# Editing a nanobody against a DUF1292 protein

The target is a DUF1292 domain-containing protein from Eubacterium.

Target sequence: MEQETVFVIMLKNKETGFLEKELGSLNINKNDEYIVNLFVLKEDDGEKLHLRISTDRDVEDWEYGAIFDNYNYDSYGDNVIEIDEIDNDYNPVWEIVIDYDDNLSVVEERVAEILDIHSNELKRVYEEIKDKESEYKND

Starting nanobody, with both chains numbered sequentially: QVQLVESGGGLVQPGGSLRLSCAASRSIKSFYLMGWYRQAPGKERESVASHYSDGSIEYADSVKGRFTISRDNAKNTVYLQMNSLKPEDTAVYYCTTIENERMERSWGQGTQVTVSS

The structures and binding effects described here, however plausible, are predictions rather than measurements.

## I98K

The nanobody's I98, in CDR3, rests against the target's V8 and becomes lysine. The predicted outcome is a large loss of affinity, with no reliable pose. A charged side chain probably suits this greasy spot poorly. The starting sequence remains the working design.

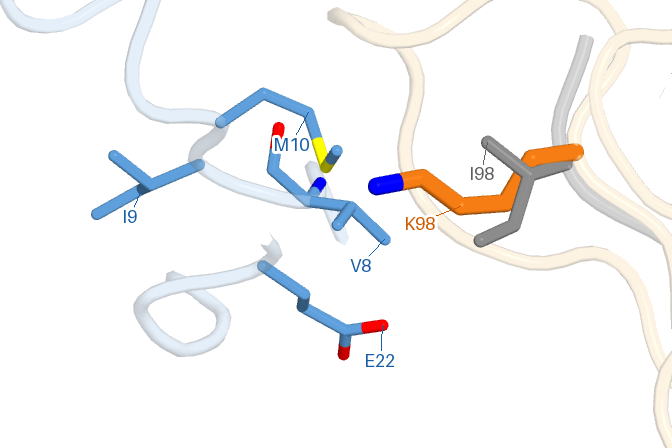
I98K overlaid on the earlier pose, with the old side chain gray, the new one orange and target residues V8, I9, M10 and E22 blue. In every panel, a dashed line is a polar contact in that particular model; a bond that most other predictions lack is treated as absent in the text.

## Y32F/I98M

Y32, a CDR1 residue touching the target's M10, loses its hydroxyl, while I98 trades its branched side chain for a flexible one. Think of Y32F/I98M as a major downgrade to predicted binding. No dependable pose emerges to explain why such mild swaps cost so much, and neither is kept.

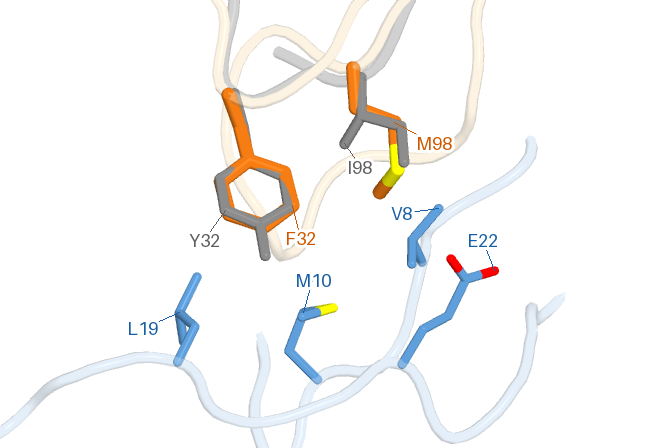
Y32F/I98M on the earlier pose, near target V8, M10, L19 and E22.

## Y32L/R102K

Y32 becomes leucine and CDR3's R102 becomes lysine. That arginine lies against the target's F7, forms a salt bridge with its D32 and hydrogen-bonds to its I35 backbone. Under Y32L/R102K, predicted affinity falls sharply. The pose is uncertain, and the pair is dropped. Preserving the positive charge is not enough in this combination.

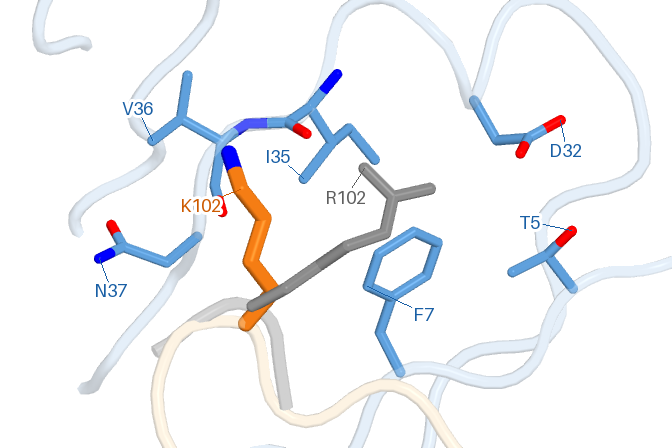
R102K on the earlier pose, near target F7, D32 and I35.

## E101G

CDR3's E101 only grazes the target's V36 and N37, and this swap removes its side chain. The prediction is a large loss of affinity, so glutamate stays. With no trustworthy pose, contacts offer no explanation, though glycine may make the loop too floppy.

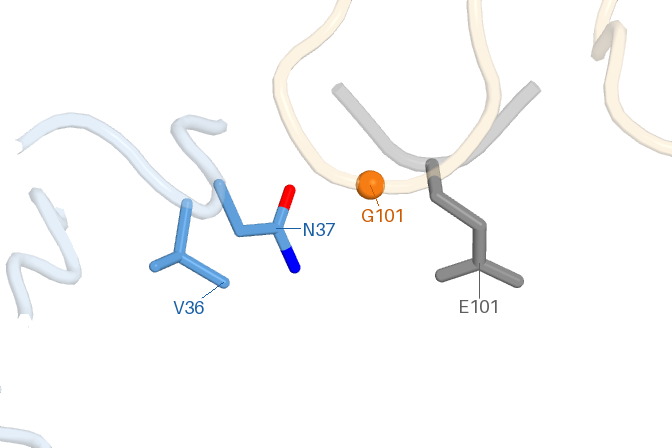
E101G beside target V36 and N37.

## Y32D/R102I

Aspartate replaces the ring beside target M10, and isoleucine replaces the arginine beside target F7 and D32. Consider this a steep downgrade to modelled binding. The design finds no convincing pose and is set aside. A charge near methionine could be responsible, as could losing arginine's polar bonds.

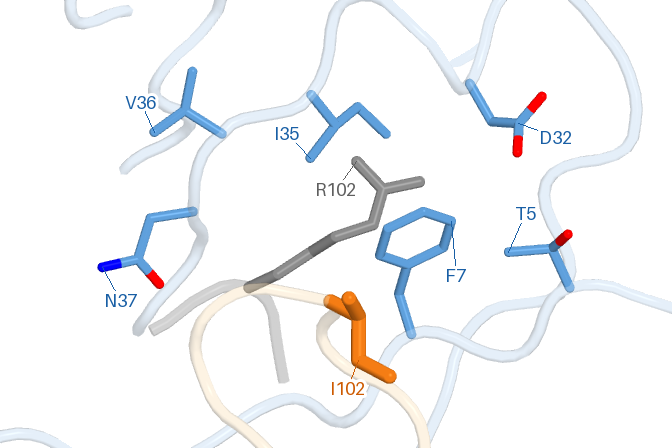
R102I with target F7, D32 and I35.

## M103A/E104T

Two CDR3 residues shrink. M103 touches the target's M10 and L19 and shares a backbone hydrogen bond with its V8, while E104 leans on target T5. Under these swaps, computed affinity drops steeply, and both are discarded. There is no clear pose, but alanine would likely leave methionine's hydrophobic patch uncovered.

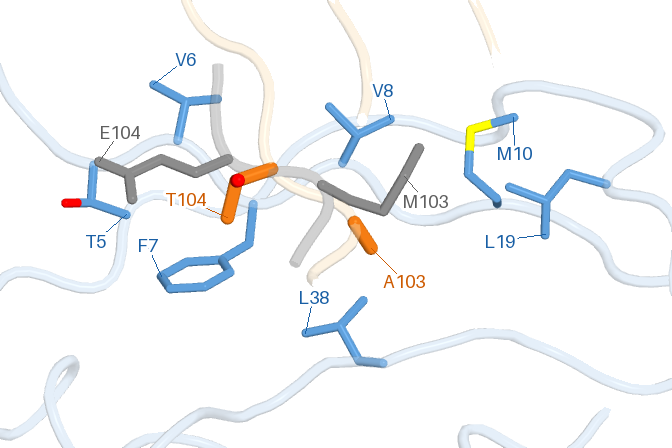
M103A/E104T with target T5, V8, M10 and L19.

## R102S/R105P

Serine replaces R102, next to target F7, and proline replaces R105. That second CDR3 arginine pairs backbones with the target's V6, touches its V6 and V8, and forms a salt bridge with its E22. The predicted result is a large loss of affinity without a settled pose, so both arginines stay. Proline lacks a backbone NH and may disrupt pairing with the target's strand.

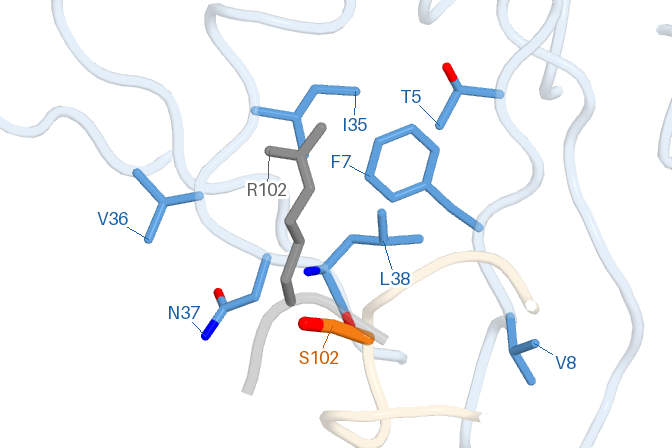
R102S on the earlier pose, near target F7, I35 and N37.

## I98N/R102Y

I98, on target V8, turns polar, and R102, on target F7, turns aromatic. Think of the pair as a severe downgrade to expected binding. It yields no reliable pose and is dropped. Giving up a hydrophobic contact, arginine's polar bonds or both may be the cause.

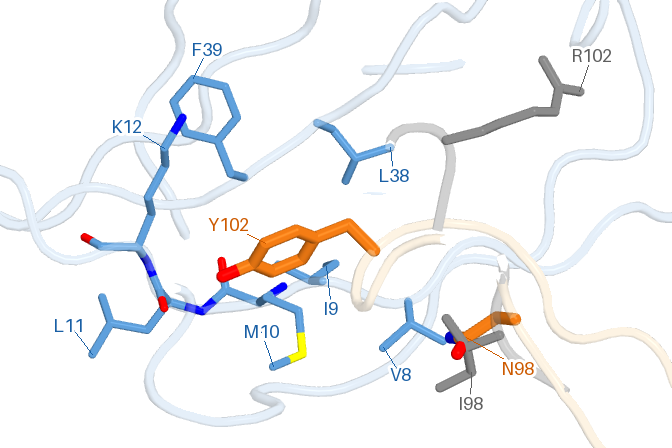
I98N/R102Y on the earlier pose, near target V8, M10, L38 and F39.

## M103L/E104P

Leucine replaces the methionine on target M10 and L19, and proline replaces the glutamate on target T5. With these swaps, predicted affinity goes far down, and neither survives. The placement is unresolved, but proline could distort the stretch of CDR3 that pairs with the target's backbone.

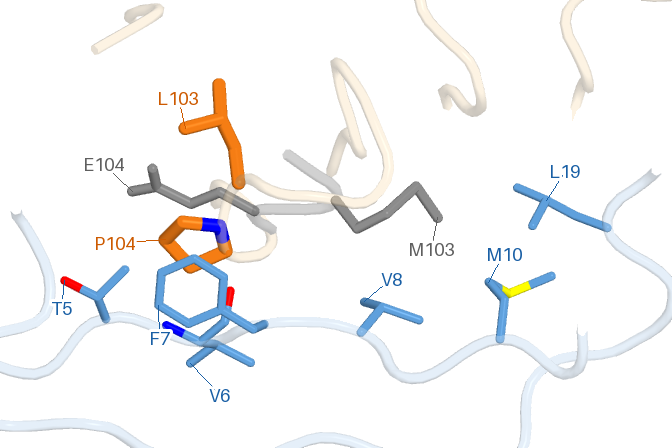
M103L/E104P on the earlier pose, near target T5, V8, M10 and L19.

## R102L/E104G

R102 gives up the charge that meets target D32, and E104 gives up the side chain that meets target T5. The computed outcome is a large loss of affinity, with no dependable pose. Missing polar bonds and a looser backbone are both plausible reasons. The working design is unchanged.

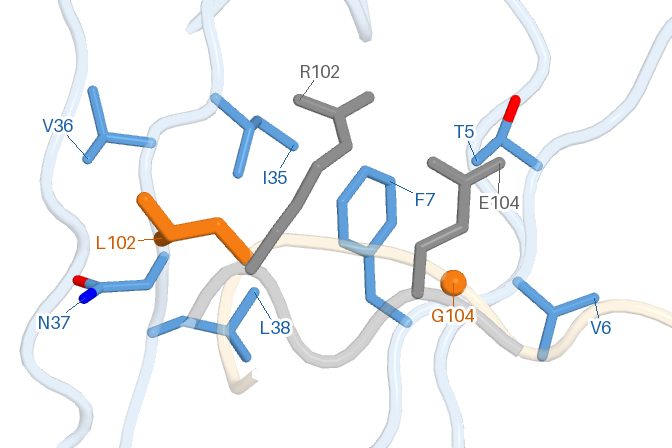
R102L/E104G on the earlier pose, near target T5, F7 and I35.

## I98Q/E104K

Glutamine replaces the isoleucine on target V8, and the charge beside target T5 flips to positive. Read this as a heavy downgrade to predicted binding. The design has no clear pose and is discarded. That fits a preference for isoleucine at 98, though the lysine may contribute.

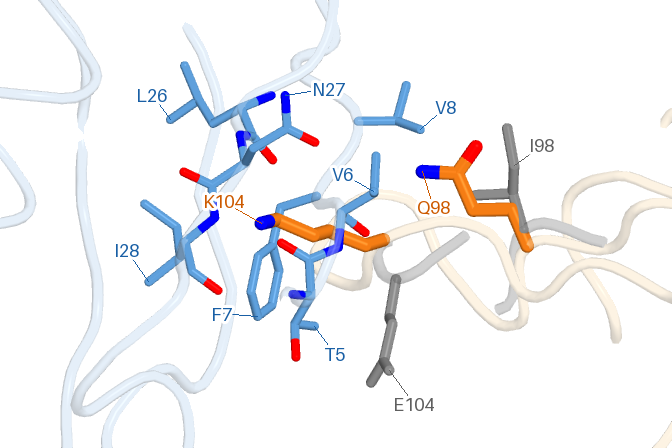
I98Q/E104K on the earlier pose, near target T5, F7 and V8.

## Y32V/E104H

Valine replaces the tyrosine on target M10, and histidine replaces the glutamate on target T5. Under Y32V/E104H, modelled affinity goes down, though less drastically than in the earlier designs. The pose is too uncertain to show why, and neither swap is kept.

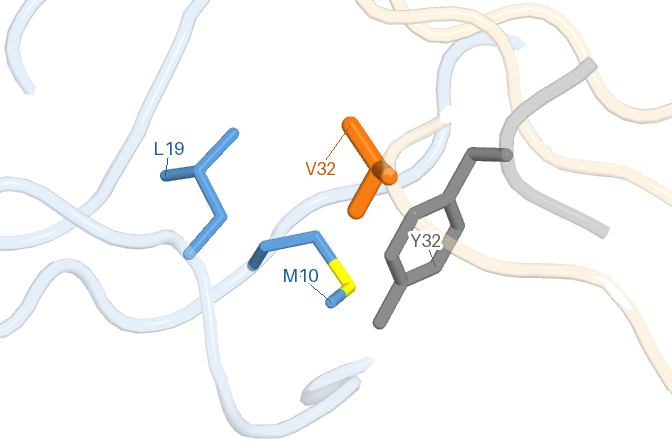
Y32V beside target M10 and L19.

## E104I

The glutamate against target T5 now becomes isoleucine, with nothing else altered. The predicted outcome is a gain of affinity. I104 keeps the contact with the target's T5 and also reaches its F7. A branched hydrophobic side chain probably covers this surface better, and isoleucine favors the extended backbone needed to lie along a strand. E104I enters the working design.

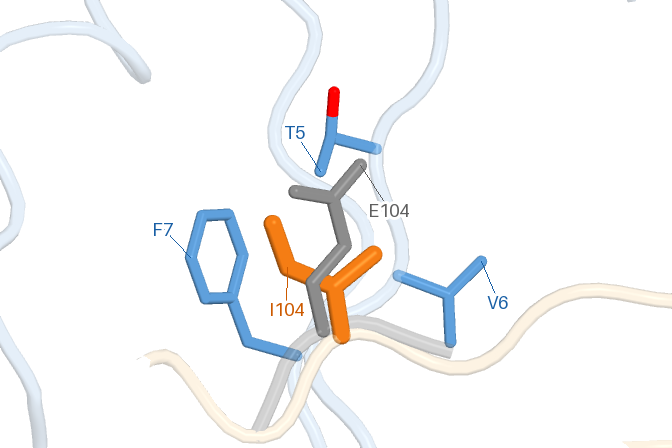
E104I with target T5, V6 and F7.

## Y52W/M103W

Tryptophan replaces both CDR2's Y52, which has no consistent target contact, and M103, which in the working design touches target V8, M10 and L19. Think of Y52W/M103W as an upgrade to predicted binding, and both swaps carry forward.

W103 keeps the backbone bond to target V8 and, while no longer packing against it, spreads across target M10, L19, N37, L38 and F39. Nearby, I98 picks up target M10 and E101 gains a backbone hydrogen bond with target N37, while R102 loses its salt bridge to target D32. W52 still makes no lasting contact, so the broad ring at 103 is the likelier contributor, although this design cannot separate the two.

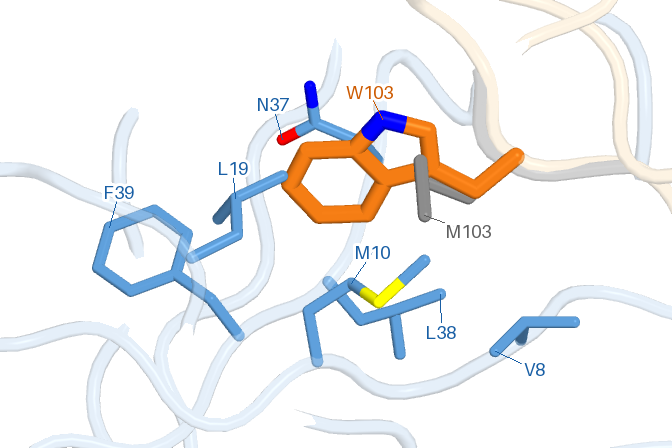
M103W with target V8, M10, L19, N37, L38 and F39.

## W103Y

Tyrosine replaces the tryptophan spanning target M10, L19 and N37 through F39. Under W103Y, predicted affinity plunges. Y103 retains the backbone bond and touches target V8, M10, L19 and N37, but misses L38 and F39. The nanobody's I98 also loses target M10. Tryptophan's extra reach appears to matter, so it stays.

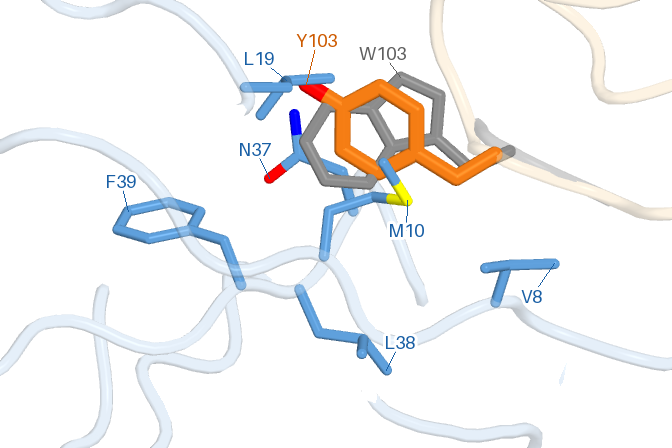
W103Y with target V8, M10, L19, N37, L38 and F39.

## E101G/R105H

Glycine replaces E101, now hydrogen-bonded to target N37, and histidine replaces R105, the partner of target V6 and E22. The prediction is a large loss of affinity with no credible pose, and both swaps are dropped. E101G was already costly alone, and the shorter, mostly neutral histidine is unlikely to sustain the salt bridge.

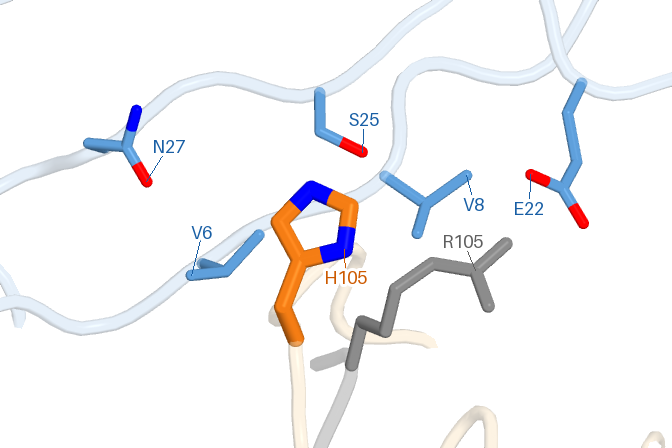
R105H on the earlier pose, near target V6, V8 and E22.

## K29S/Y32I

In CDR1, serine replaces K29, which has no regular target contact, and isoleucine replaces Y32, now resting on target M10 and L19. Consider the pair an upgrade to computed binding, and both join the working design.

S29 makes no stable contact and I32 merely brushes the tyrosine's old partners, but the nanobody's W52 now settles against target M10. The smaller residue at 32 may make room for it, although neither swap is tested alone.

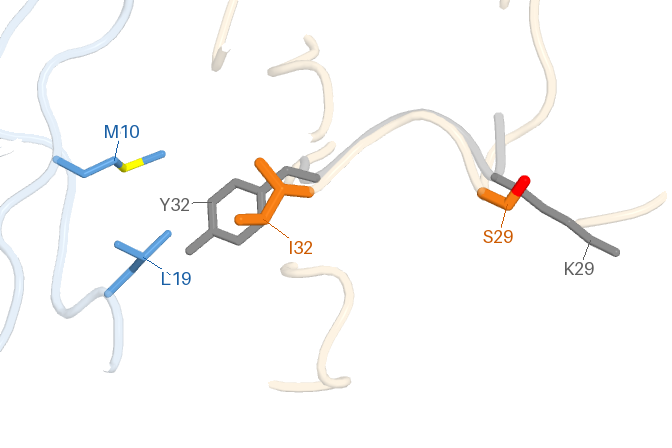
K29S/Y32I with target M10 and L19.

## K29S/Y32I/Y52W/M103W/E104I

These swaps together give the best design, predicted to bind far better than the start and with a confidently modelled interface.

Final sequence: QVQLVESGGGLVQPGGSLRLSCAASRSISSFILMGWYRQAPGKERESVASHWSDGSIEYADSVKGRFTISRDNAKNTVYLQMNSLKPEDTAVYYCTTIENERWIRSWGQGTQVTVSS

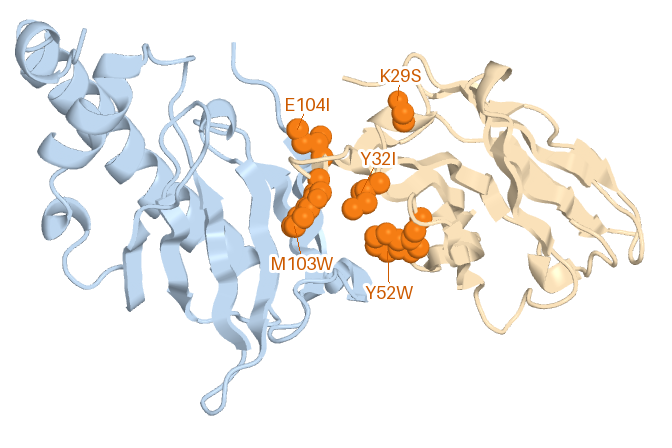
The whole final complex, with the target pale blue, the nanobody pale orange and the changed side chains as orange spheres.

## What this target wants

The predictions favor a CDR3 that runs along the target's strand, with nanobody positions 103 and 105 bonding to the backbone of target V8 and V6. Hydrophobic side chains surround that pairing: isoleucine at 98 for target V8 and M10, isoleucine at 104 for target T5 and F7, and tryptophan at 103 to reach from target M10 and L19 to L38 and F39.

They also favor keeping the polar residues. E101 has its backbone bond with target N37, and R102 lies on target F7 while bonding to the backbone of target D32 and I35. R105 forms a salt bridge with target E22, which also hydrogen-bonds to the nanobody's framework Y37. Outside CDR3, the preferred combination has W52 on target M10 and K21, alongside the smaller S29 and I32.

The clearest things to avoid are lysine at 98, glycine at 101 and tyrosine in place of W103. Prolines at 104 or 105, other replacements at 98 and removing R102 or R105 are also predicted to fare badly, though that evidence comes only from paired swaps.